A nanobody against an exonuclease

The nanobody (VHH) covers a patch of the exonuclease made of loops, strands and part of a helix. The surface is rich in aspartate and glutamate, with leucine and phenylalanine side chains lying among the acids. Every structure and binding outcome here comes from prediction, and none from measurement.

Target sequence: MSIHALPLSDAVILDTETTGLDSSARIVEISLIDAESGLTLYSGLVNPMIQIPAEATAIHGITNEDVADKPTFDVVWNEIKDFLFEQHVIVYNFDYDYRLIKQSLSDFDYPLANLIHFFGGGLCAMAWYAEFYGDWNDYHECYKWQRLTAACAQQNIDVSDLTAHRALADCEMTRRLIHAVNAKIKG

Starting nanobody: EVQLQASGGGLVQPGGSLRLSCAASGISVSDFTMSWYRQAPGKQREVVATILRNGPAAYQDSVEGRFTISRDMAKNTVYLQMNSLKPEDTAVYFCNARSSRGGPQEYWGQGTQVTVSS

This is the structural model for those sequences.
Amino acid sequence: MSIHALPLSDAVILDTETTGLDSSARIVEISLIDAESGLTLYSGLVNPMIQIPAEATAIHGITNEDVADKPTFDVVWNEIKDFLFEQHVIVYNFDYDYRLIKQSLSDFDYPLANLIHFFGGGLCAMAWYAEFYGDWNDYHECYKWQRLTAACAQQNIDVSDLTAHRALADCEMTRRLIHAVNAKIKG
Amino acid sequence: EVQLQASGGGLVQPGGSLRLSCAASGISVSDFTMSWYRQAPGKQREVVATILRNGPAAYQDSVEGRFTISRDMAKNTVYLQMNSLKPEDTAVYFCNARSSRGGPQEYWGQGTQVTVSS
Repeated sequence: MSIHALPLSDAVILDTETTGLDSSARIVEISLIDAESGLTLYSGLVNPMIQIPAEATAIHGITNEDVADKPTFDVVWNEIKDFLFEQHVIVYNFDYDYRLIKQSLSDFDYPLANLIHFFGGGLCAMAWYAEFYGDWNDYHECYKWQRLTAACAQQNIDVSDLTAHRALADCEMTRRLIHAVNAKIKG
Repeated sequence: EVQLQASGGGLVQPGGSLRLSCAASGISVSDFTMSWYRQAPGKQREVVATILRNGPAAYQDSVEGRFTISRDMAKNTVYLQMNSLKPEDTAVYFCNARSSRGGPQEYWGQGTQVTVSS
């Protein structure tokens, strides 16, 4: 088997909720958990400094009122960056959340080139799981991506206890998926 | 040989304080993510606090504000300061060291009993 287990030591799982999918989108929630233990390192709402469209709220439940008194992303970044330093940063769909972090920092004259120090060793759990699951797409010559909820169902992972903020719940779903798949790769 | 020696447990009244120590040999505590776990009778072991190699610390919700994890590099020791203790904190406490540097490594200490009882 050529696919390798994802690291659980020195590893952080990250997830975000956002105002949308395009270049104008901003982060409204971010959560970080320890990949091995599941301990919450950070979980919080973010003031995106733009209106949250109703269609985004329909997905994650976060309203303009919920974020009005919350810190902006530059403040949040300064609180979380030390949890990412010298860690494997694991994201279910890494390129998306990394882009949203760059977009959200762009409002604040942050030197975006410095993000390599935190994300240069980043790992995409979605791409990793797609290869493990093995549903090949001949037309695109790649493995078909699996939504996180589908991946959990495919691996018989119980997520019925997850009722917290969407970003934190998705972090824990990703963690459980990694642990379950790692056990199958090793065993 | 790597050893983690946990100590400092005991019997304490509710509202009291204890400081647990985890003295390490064979590793440097600065090279590892250090954690405290606890296990009450009949329950699964749970993480209580973690301090990362570069210093940031995080806590289980039920102990945040009451417990503090710290390191003393000169003594190669990790501490858990436990204040405002509650009967629910009664458990065997274990220290843990994890690192992926040089390959996966994990070490567990022997437990130390904490009993909070009026």

Residues are numbered sequentially along each chain, not by an antibody scheme, and all changes are in the binder. In the starting model, the binder's CDR2 loop lies over target Leu41 and Phe83 and reaches the acids Asp10 and Glu86. Its CDR3 loop meets target Ser9, Asp10 and Glu36, while its framework residue Val47 rests against target Ser37 and Leu39.

1. What does Leu52→Ile + Arg53→Phe + Ala58→Glu + Ser99→Asn do? In CDR2, Leu52 touches target Phe83, Arg53 forms salt bridges with target Asp10 and Glu86, and Ala58 rests on target Leu41. Ser99 in CDR3 grazes target Ser9 and Asp10. The mutant scores far below the starting design and has no reliable predicted pose. Removing a positive charge and adding a negative one probably suits this acidic surface poorly, though no single change can be blamed.

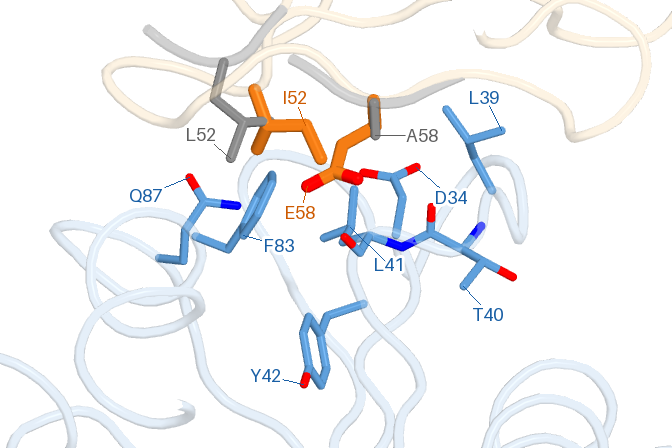
Ala58→Glu and Leu52→Ile are overlaid on the earlier pose near target Leu39, Leu41 and Phe83, with old side chains gray, new ones orange and target residues blue. Here and below, any dashes link polar atoms that lie close in one sampled model; the text follows the consensus of the predictions, so the two can differ.

2. How does Ser99→Asn fare alone? This CDR3 serine only skims target Ser9 and Asp10. The prediction puts the mutant far behind the start, with no dependable placement on the target. Such light contacts do not explain so large a loss, but the change could have been enough to sink the previous mutant.

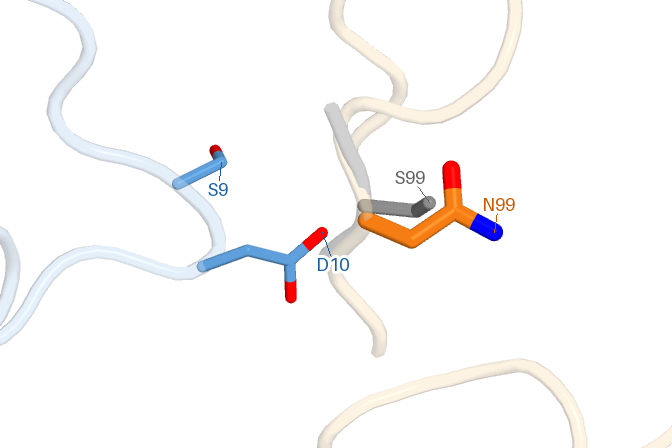
Ser99→Asn is shown beside target Ser9 and Asp10.

3. What follows from Leu52→Phe + Ala57→Leu + Ser99→Thr + Ser100→Gly? In CDR2, Leu52 lies against target Phe83 and Ala57 brushes it. In CDR3, Ser99 grazes target Ser9 and Asp10, while Ser100 sits against both and hydrogen-bonds to that aspartate through its backbone and side chain. Binding is predicted to be far worse than for the start, and the pose is uncertain. Glycine gives up the serine hydroxyl and may loosen CDR3, while the larger CDR2 residues may crowd the interface.

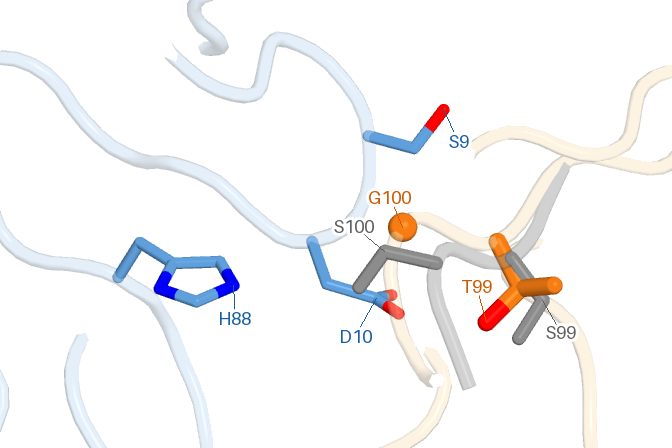
Ser100→Gly and Ser99→Thr are laid onto the earlier pose by target Ser9, Asp10 and His88.

4. What about Thr33→Tyr + Leu52→Phe + Asn54→Leu + Ala58→Val? Thr33 in CDR1 just reaches target Asp10. In CDR2, Leu52 meets target Phe83, Ala58 meets target Leu41, and Asn54 touches target Phe85 while hydrogen-bonding to the backbone of target Asp82. By the model, this mutant is far less likely to bind than the start. No trustworthy pose emerges. Leucine cannot make the asparagine's side-chain bond, and the added bulk elsewhere may also contribute.

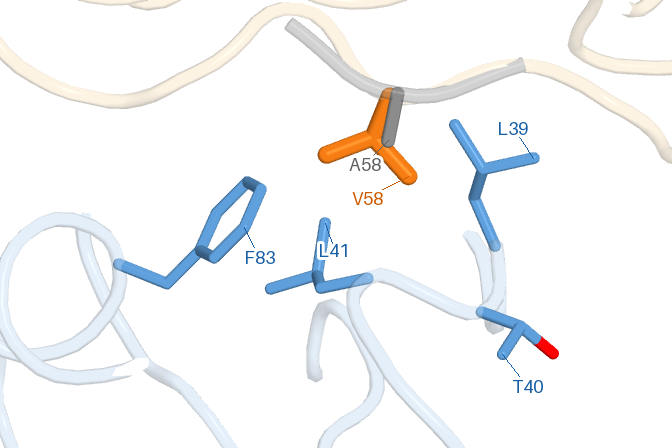
Ala58→Val is overlaid on the earlier pose among target Leu39, Thr40, Leu41 and Phe83.

5. What is the effect of Ser100→Leu? The CDR3 serine nestles against target Ser9 and Asp10 and hydrogen-bonds to the latter. The mutant is far inferior to the start by the score, and its position on the target is unresolved. A likely reason is that leucine brings a larger, nonpolar group to a polar spot and cannot replace the hydroxyl's bond.

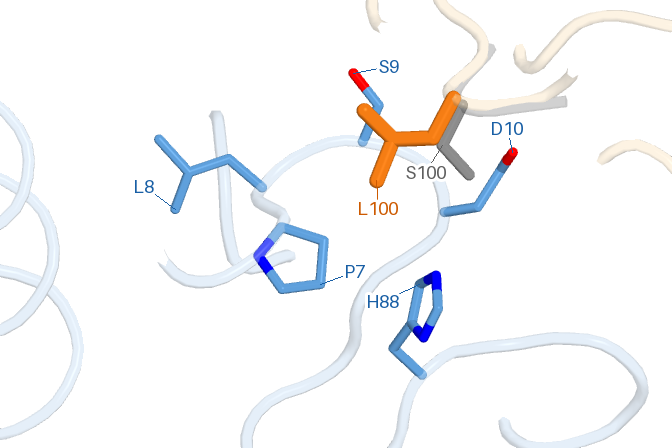
Ser100→Leu is laid onto the earlier pose near target Pro7, Ser9, Asp10 and His88.

6. Where does Ser99→Glu leave the design? The serine being replaced has only glancing contact with target Ser9 and Asp10. This mutant scores far below the start and yields no reliable pose. Repulsion from target Asp10 is plausible, but neutral asparagine also fares badly here, so side-chain size or loop shape may matter as much as charge.

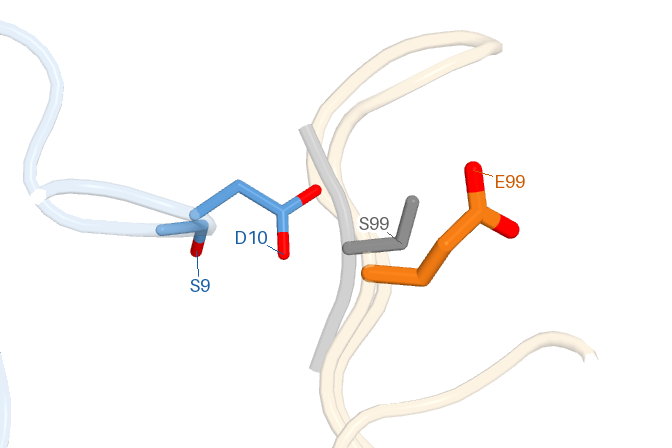
Ser99→Glu appears with target Ser9 and Asp10.

7. What happens with Ser100→Asp? Ser100 lies against target Ser9 and Asp10, with both its hydroxyl and its backbone bonded to that aspartate. The mutant is predicted to bind better than the start and becomes the best design so far. Binder Asp100 keeps the packing and the backbone bond, and its side chain now hydrogen-bonds to target His88. A short carboxylate seems to suit the local hydrogen-bond donors, even though the wider surface is acidic.

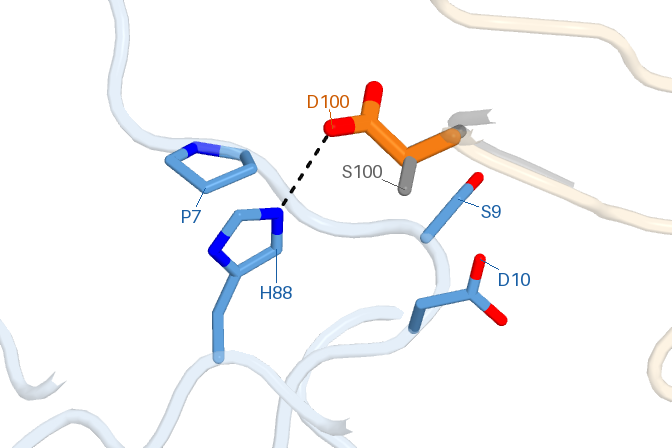
Ser100→Asp is shown among target Pro7, Ser9, Asp10 and His88.

8. With Asp100 carried forward, what does Pro56→Tyr do? This CDR2 proline rests on the target helix at Asp82 and Phe83. The mutant comes out far behind the best design so far in the prediction, with no settled pose. The tyrosine ring may simply be too large for a position so close to the helix.

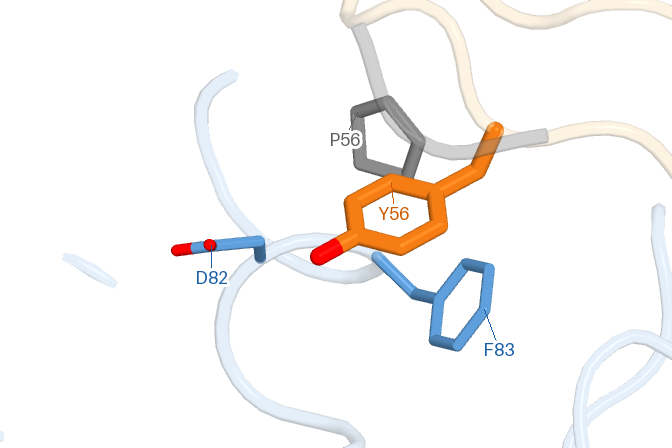
Pro56→Tyr is drawn beside target Asp82 and Phe83.

9. How does Arg98→Lys compare? In the best design so far, this CDR3 arginine forms a salt bridge with target Asp34 and leans on target Glu36. The mutant scores below that design, so arginine stays. Lysine keeps both interactions, which leaves the loss unexplained by the contacts. Arginine's broad, flat charged group may fit these acids better.

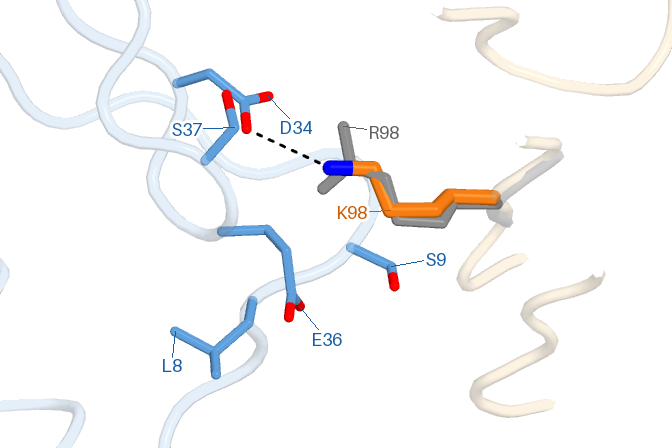
Arg98→Lys is shown with target Ser9, Asp34, Glu36 and Ser37.

10. What comes of Leu52→Lys + Pro56→Leu + Asp100→Gly + Gly103→Pro? In CDR2, Leu52 touches target Phe83, and Pro56 touches target Asp82 and Phe83. In CDR3, Asp100 bonds with target Asp10 and His88, while Gly103 has no lasting contact. The model rates this mutant far less likely to bind than the best design so far and cannot place it reliably. The missing carboxylate, a charge beside the target's aromatic ring or a proline reshaping CDR3 could each contribute.

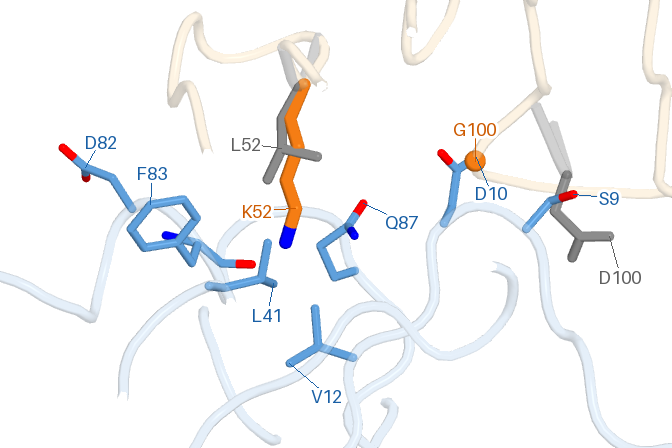
Leu52→Lys and Asp100→Gly are overlaid on the earlier pose near target Ser9, Asp10, Leu41 and Phe83.

11. What does Asp100→Asn bring? The CDR3 aspartate sits against target Ser9 and Asp10, with its side chain bonded to target His88. Predicted binding is far worse than for the best design so far, and the pose becomes uncertain. Asparagine is almost the same size, which suggests that the carboxylate's charge or its hydrogen-bonding pattern is what counts.

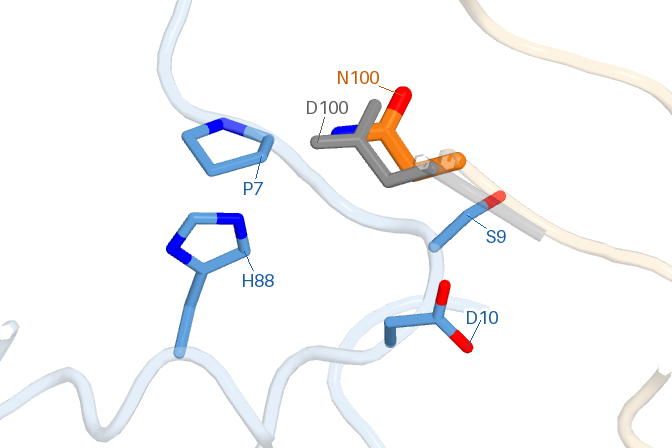
Asp100→Asn appears among target Pro7, Ser9, Asp10 and His88.

12. How does the design respond to Asn54→Ser? This CDR2 asparagine bonds to the backbone of target Asp82 and touches target Phe85. The mutant scores above the best design so far and takes its place. Ser54 bonds to the backbone of target Phe85 instead. In CDR3, Arg98 gains packing and a hydrogen bond at target Ser9, using that residue's backbone, while Asp100 picks up target Pro7 and loses its bond to target His88. The gain may reflect a small resettling of the whole interface, and the histidine bond appears dispensable.

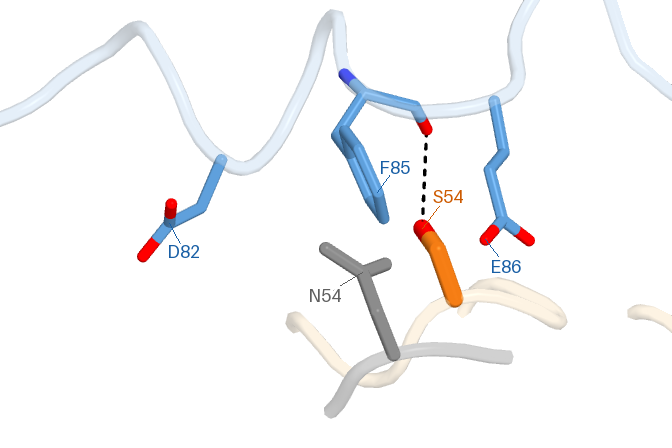
Asn54→Ser is shown beside target Asp82, Phe85 and Glu86.

13. With Ser54 and Asp100 in place, what does Arg53→His + Ser54→Gln + Ala57→Glu + Asp100→Tyr do? In CDR2, Arg53 pairs with target Asp10 and Glu86, Ser54 bonds to the backbone of target Phe85, and Ala57 brushes target Phe83. Asp100 in CDR3 bonds to the backbone of target Ser9 and Asp10. By the score, the mutant is far inferior to the best design so far. It has no dependable pose, perhaps because it gives up the arginine's salt bridges and puts a large ring where the carboxylate fits.

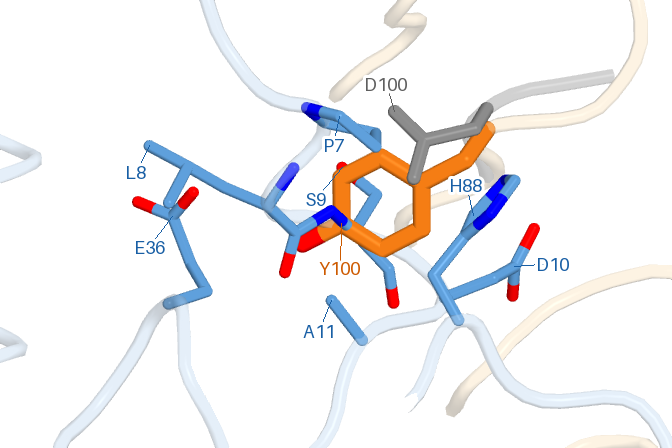
Asp100→Tyr is laid onto the earlier pose near target Pro7, Ser9, Asp10, Glu36 and His88.

14. What is the result of Ser99→Gln? This CDR3 serine still only grazes target Ser9 and Asp10. The mutant is predicted to bind worse than the best design so far. Glutamine makes the same faint contacts and adds no bond. As with asparagine and glutamate, a side chain reaching farther than serine's may sit poorly in this loop.

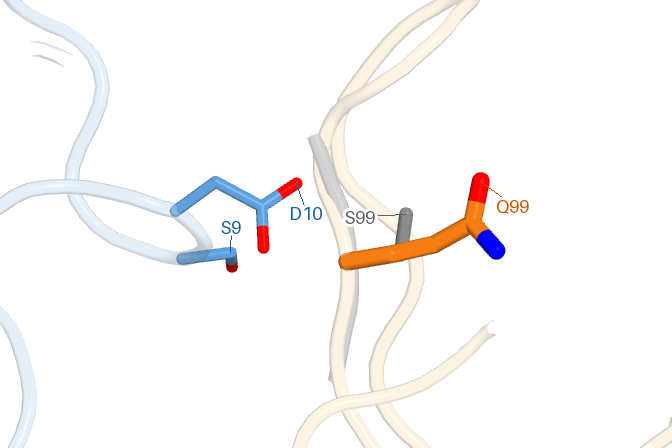
Ser99→Gln is drawn with target Ser9 and Asp10.

15. How does Asp100→Asn fare alongside Ser54? Here binder Asp100 touches target Pro7 and bonds to the backbone of target Ser9 and Asp10, close to the latter's negative charge. The mutant scores far below the best design so far, and its placement is unresolved. Any relief from charge repulsion is apparently outweighed by losing the carboxylate, a strong acceptor for backbone NH groups.

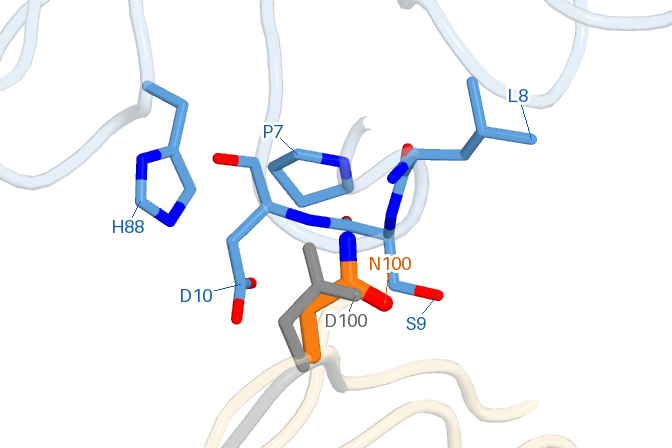
Asp100→Asn is overlaid on the earlier pose by target Pro7, Leu8, Ser9, Asp10 and His88.

16. What about Ala57→Met + Ala58→Tyr + Tyr59→Leu + Asp100→Phe? In CDR2, Ala57 brushes target Phe83, Ala58 rests on target Leu41, and Tyr59 skims target Leu39 and Thr40. Asp100 in CDR3 holds the backbone of target Ser9 and Asp10. In the prediction this mutant falls far behind the best design so far, without a reliable pose. Losing the aspartate could account for that alone, so little can be concluded about the CDR2 changes.

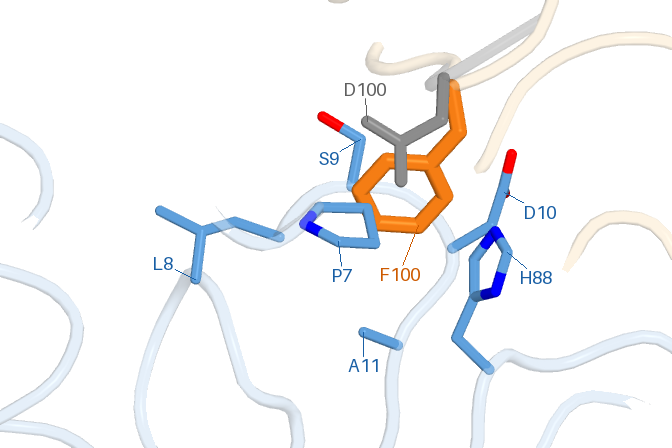
Asp100→Phe is laid onto the earlier pose near target Pro7, Ser9, Asp10 and His88.

17. What follows from Ser54→Asn + Pro56→Ala + Tyr59→Met + Ser99→Thr? In CDR2, Ser54 bonds to the backbone of target Phe85, Pro56 rests on target Asp82 and Phe83, and Tyr59 skims target Leu39 and Thr40. Ser99 in CDR3 grazes target Ser9 and Asp10. The mutant comes out ahead of the best design so far in the prediction, and all its changes are kept. Thr99 hydrogen-bonds to target Asp10, Asn54 returns to the backbone of target Asp82, and Ala56 and Met59 keep their predecessors' contacts. Binder Tyr37, in the framework, now meets target Ser37, and binder Ala58 reaches target Phe83. Asp100 regains target His88 but leaves target Pro7, and both it and Arg98 lose their bonds to the backbone of target Ser9. The compact threonine's new bond may help, but no mutant tests it alone.

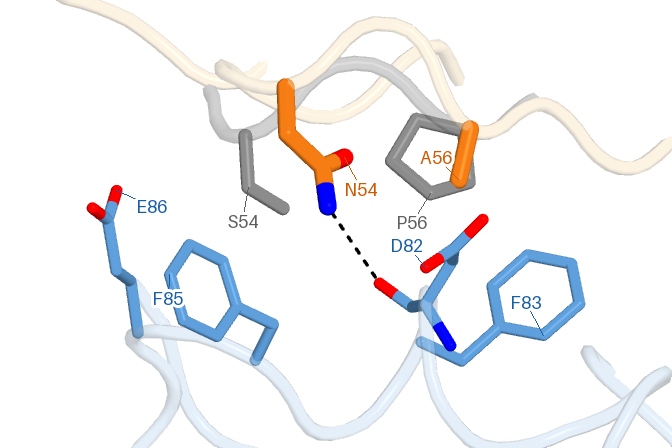
Pro56→Ala and Ser54→Asn are shown with target Asp82, Phe83, Phe85 and Glu86.

Mutant 17 is the best design overall and is predicted to bind far better than the start, with a confidently modelled interface. Because position 54 is back to asparagine, its net changes are Pro56→Ala + Tyr59→Met + Ser99→Thr + Ser100→Asp.

Final nanobody: EVQLQASGGGLVQPGGSLRLSCAASGISVSDFTMSWYRQAPGKQREVVATILRNGAAAMQDSVEGRFTISRDMAKNTVYLQMNSLKPEDTAVYFCNARTDRGGPQEYWGQGTQVTVSS

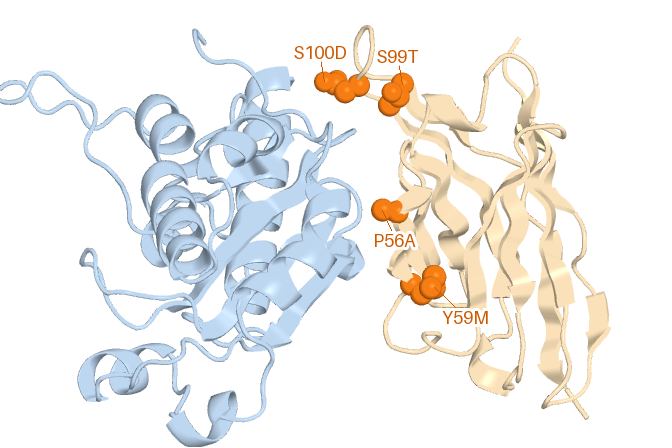
The whole final complex is shown with the target pale blue, the binder pale orange and the side chains that differ from the start as orange spheres.

Against this target, the predictions favor short polar CDR3 side chains facing the target loop at Ser9 and Asp10. The clearest preference is for aspartate at binder position 100, where serine is workable but leucine and even asparagine score far lower. Position 99 appears to suit serine or threonine, and does worse with asparagine, glutamate or glutamine. Arginine is preferred over lysine at 98, opposite target Asp34. Binder Arg53 supplies salt bridges to target Asp10 and Glu86, although it is never changed alone.

Around target Leu39, Leu41 and Phe83, the favored designs use modest nonpolar side chains: binder Val47, Leu52, Ala58, and alanine or proline at 56. Position 54 takes serine or asparagine, either of which can bond to the target backbone. The predictions argue against tyrosine at 56 and, less firmly because the evidence comes from combined changes, against added bulk or new charges in this part of CDR2.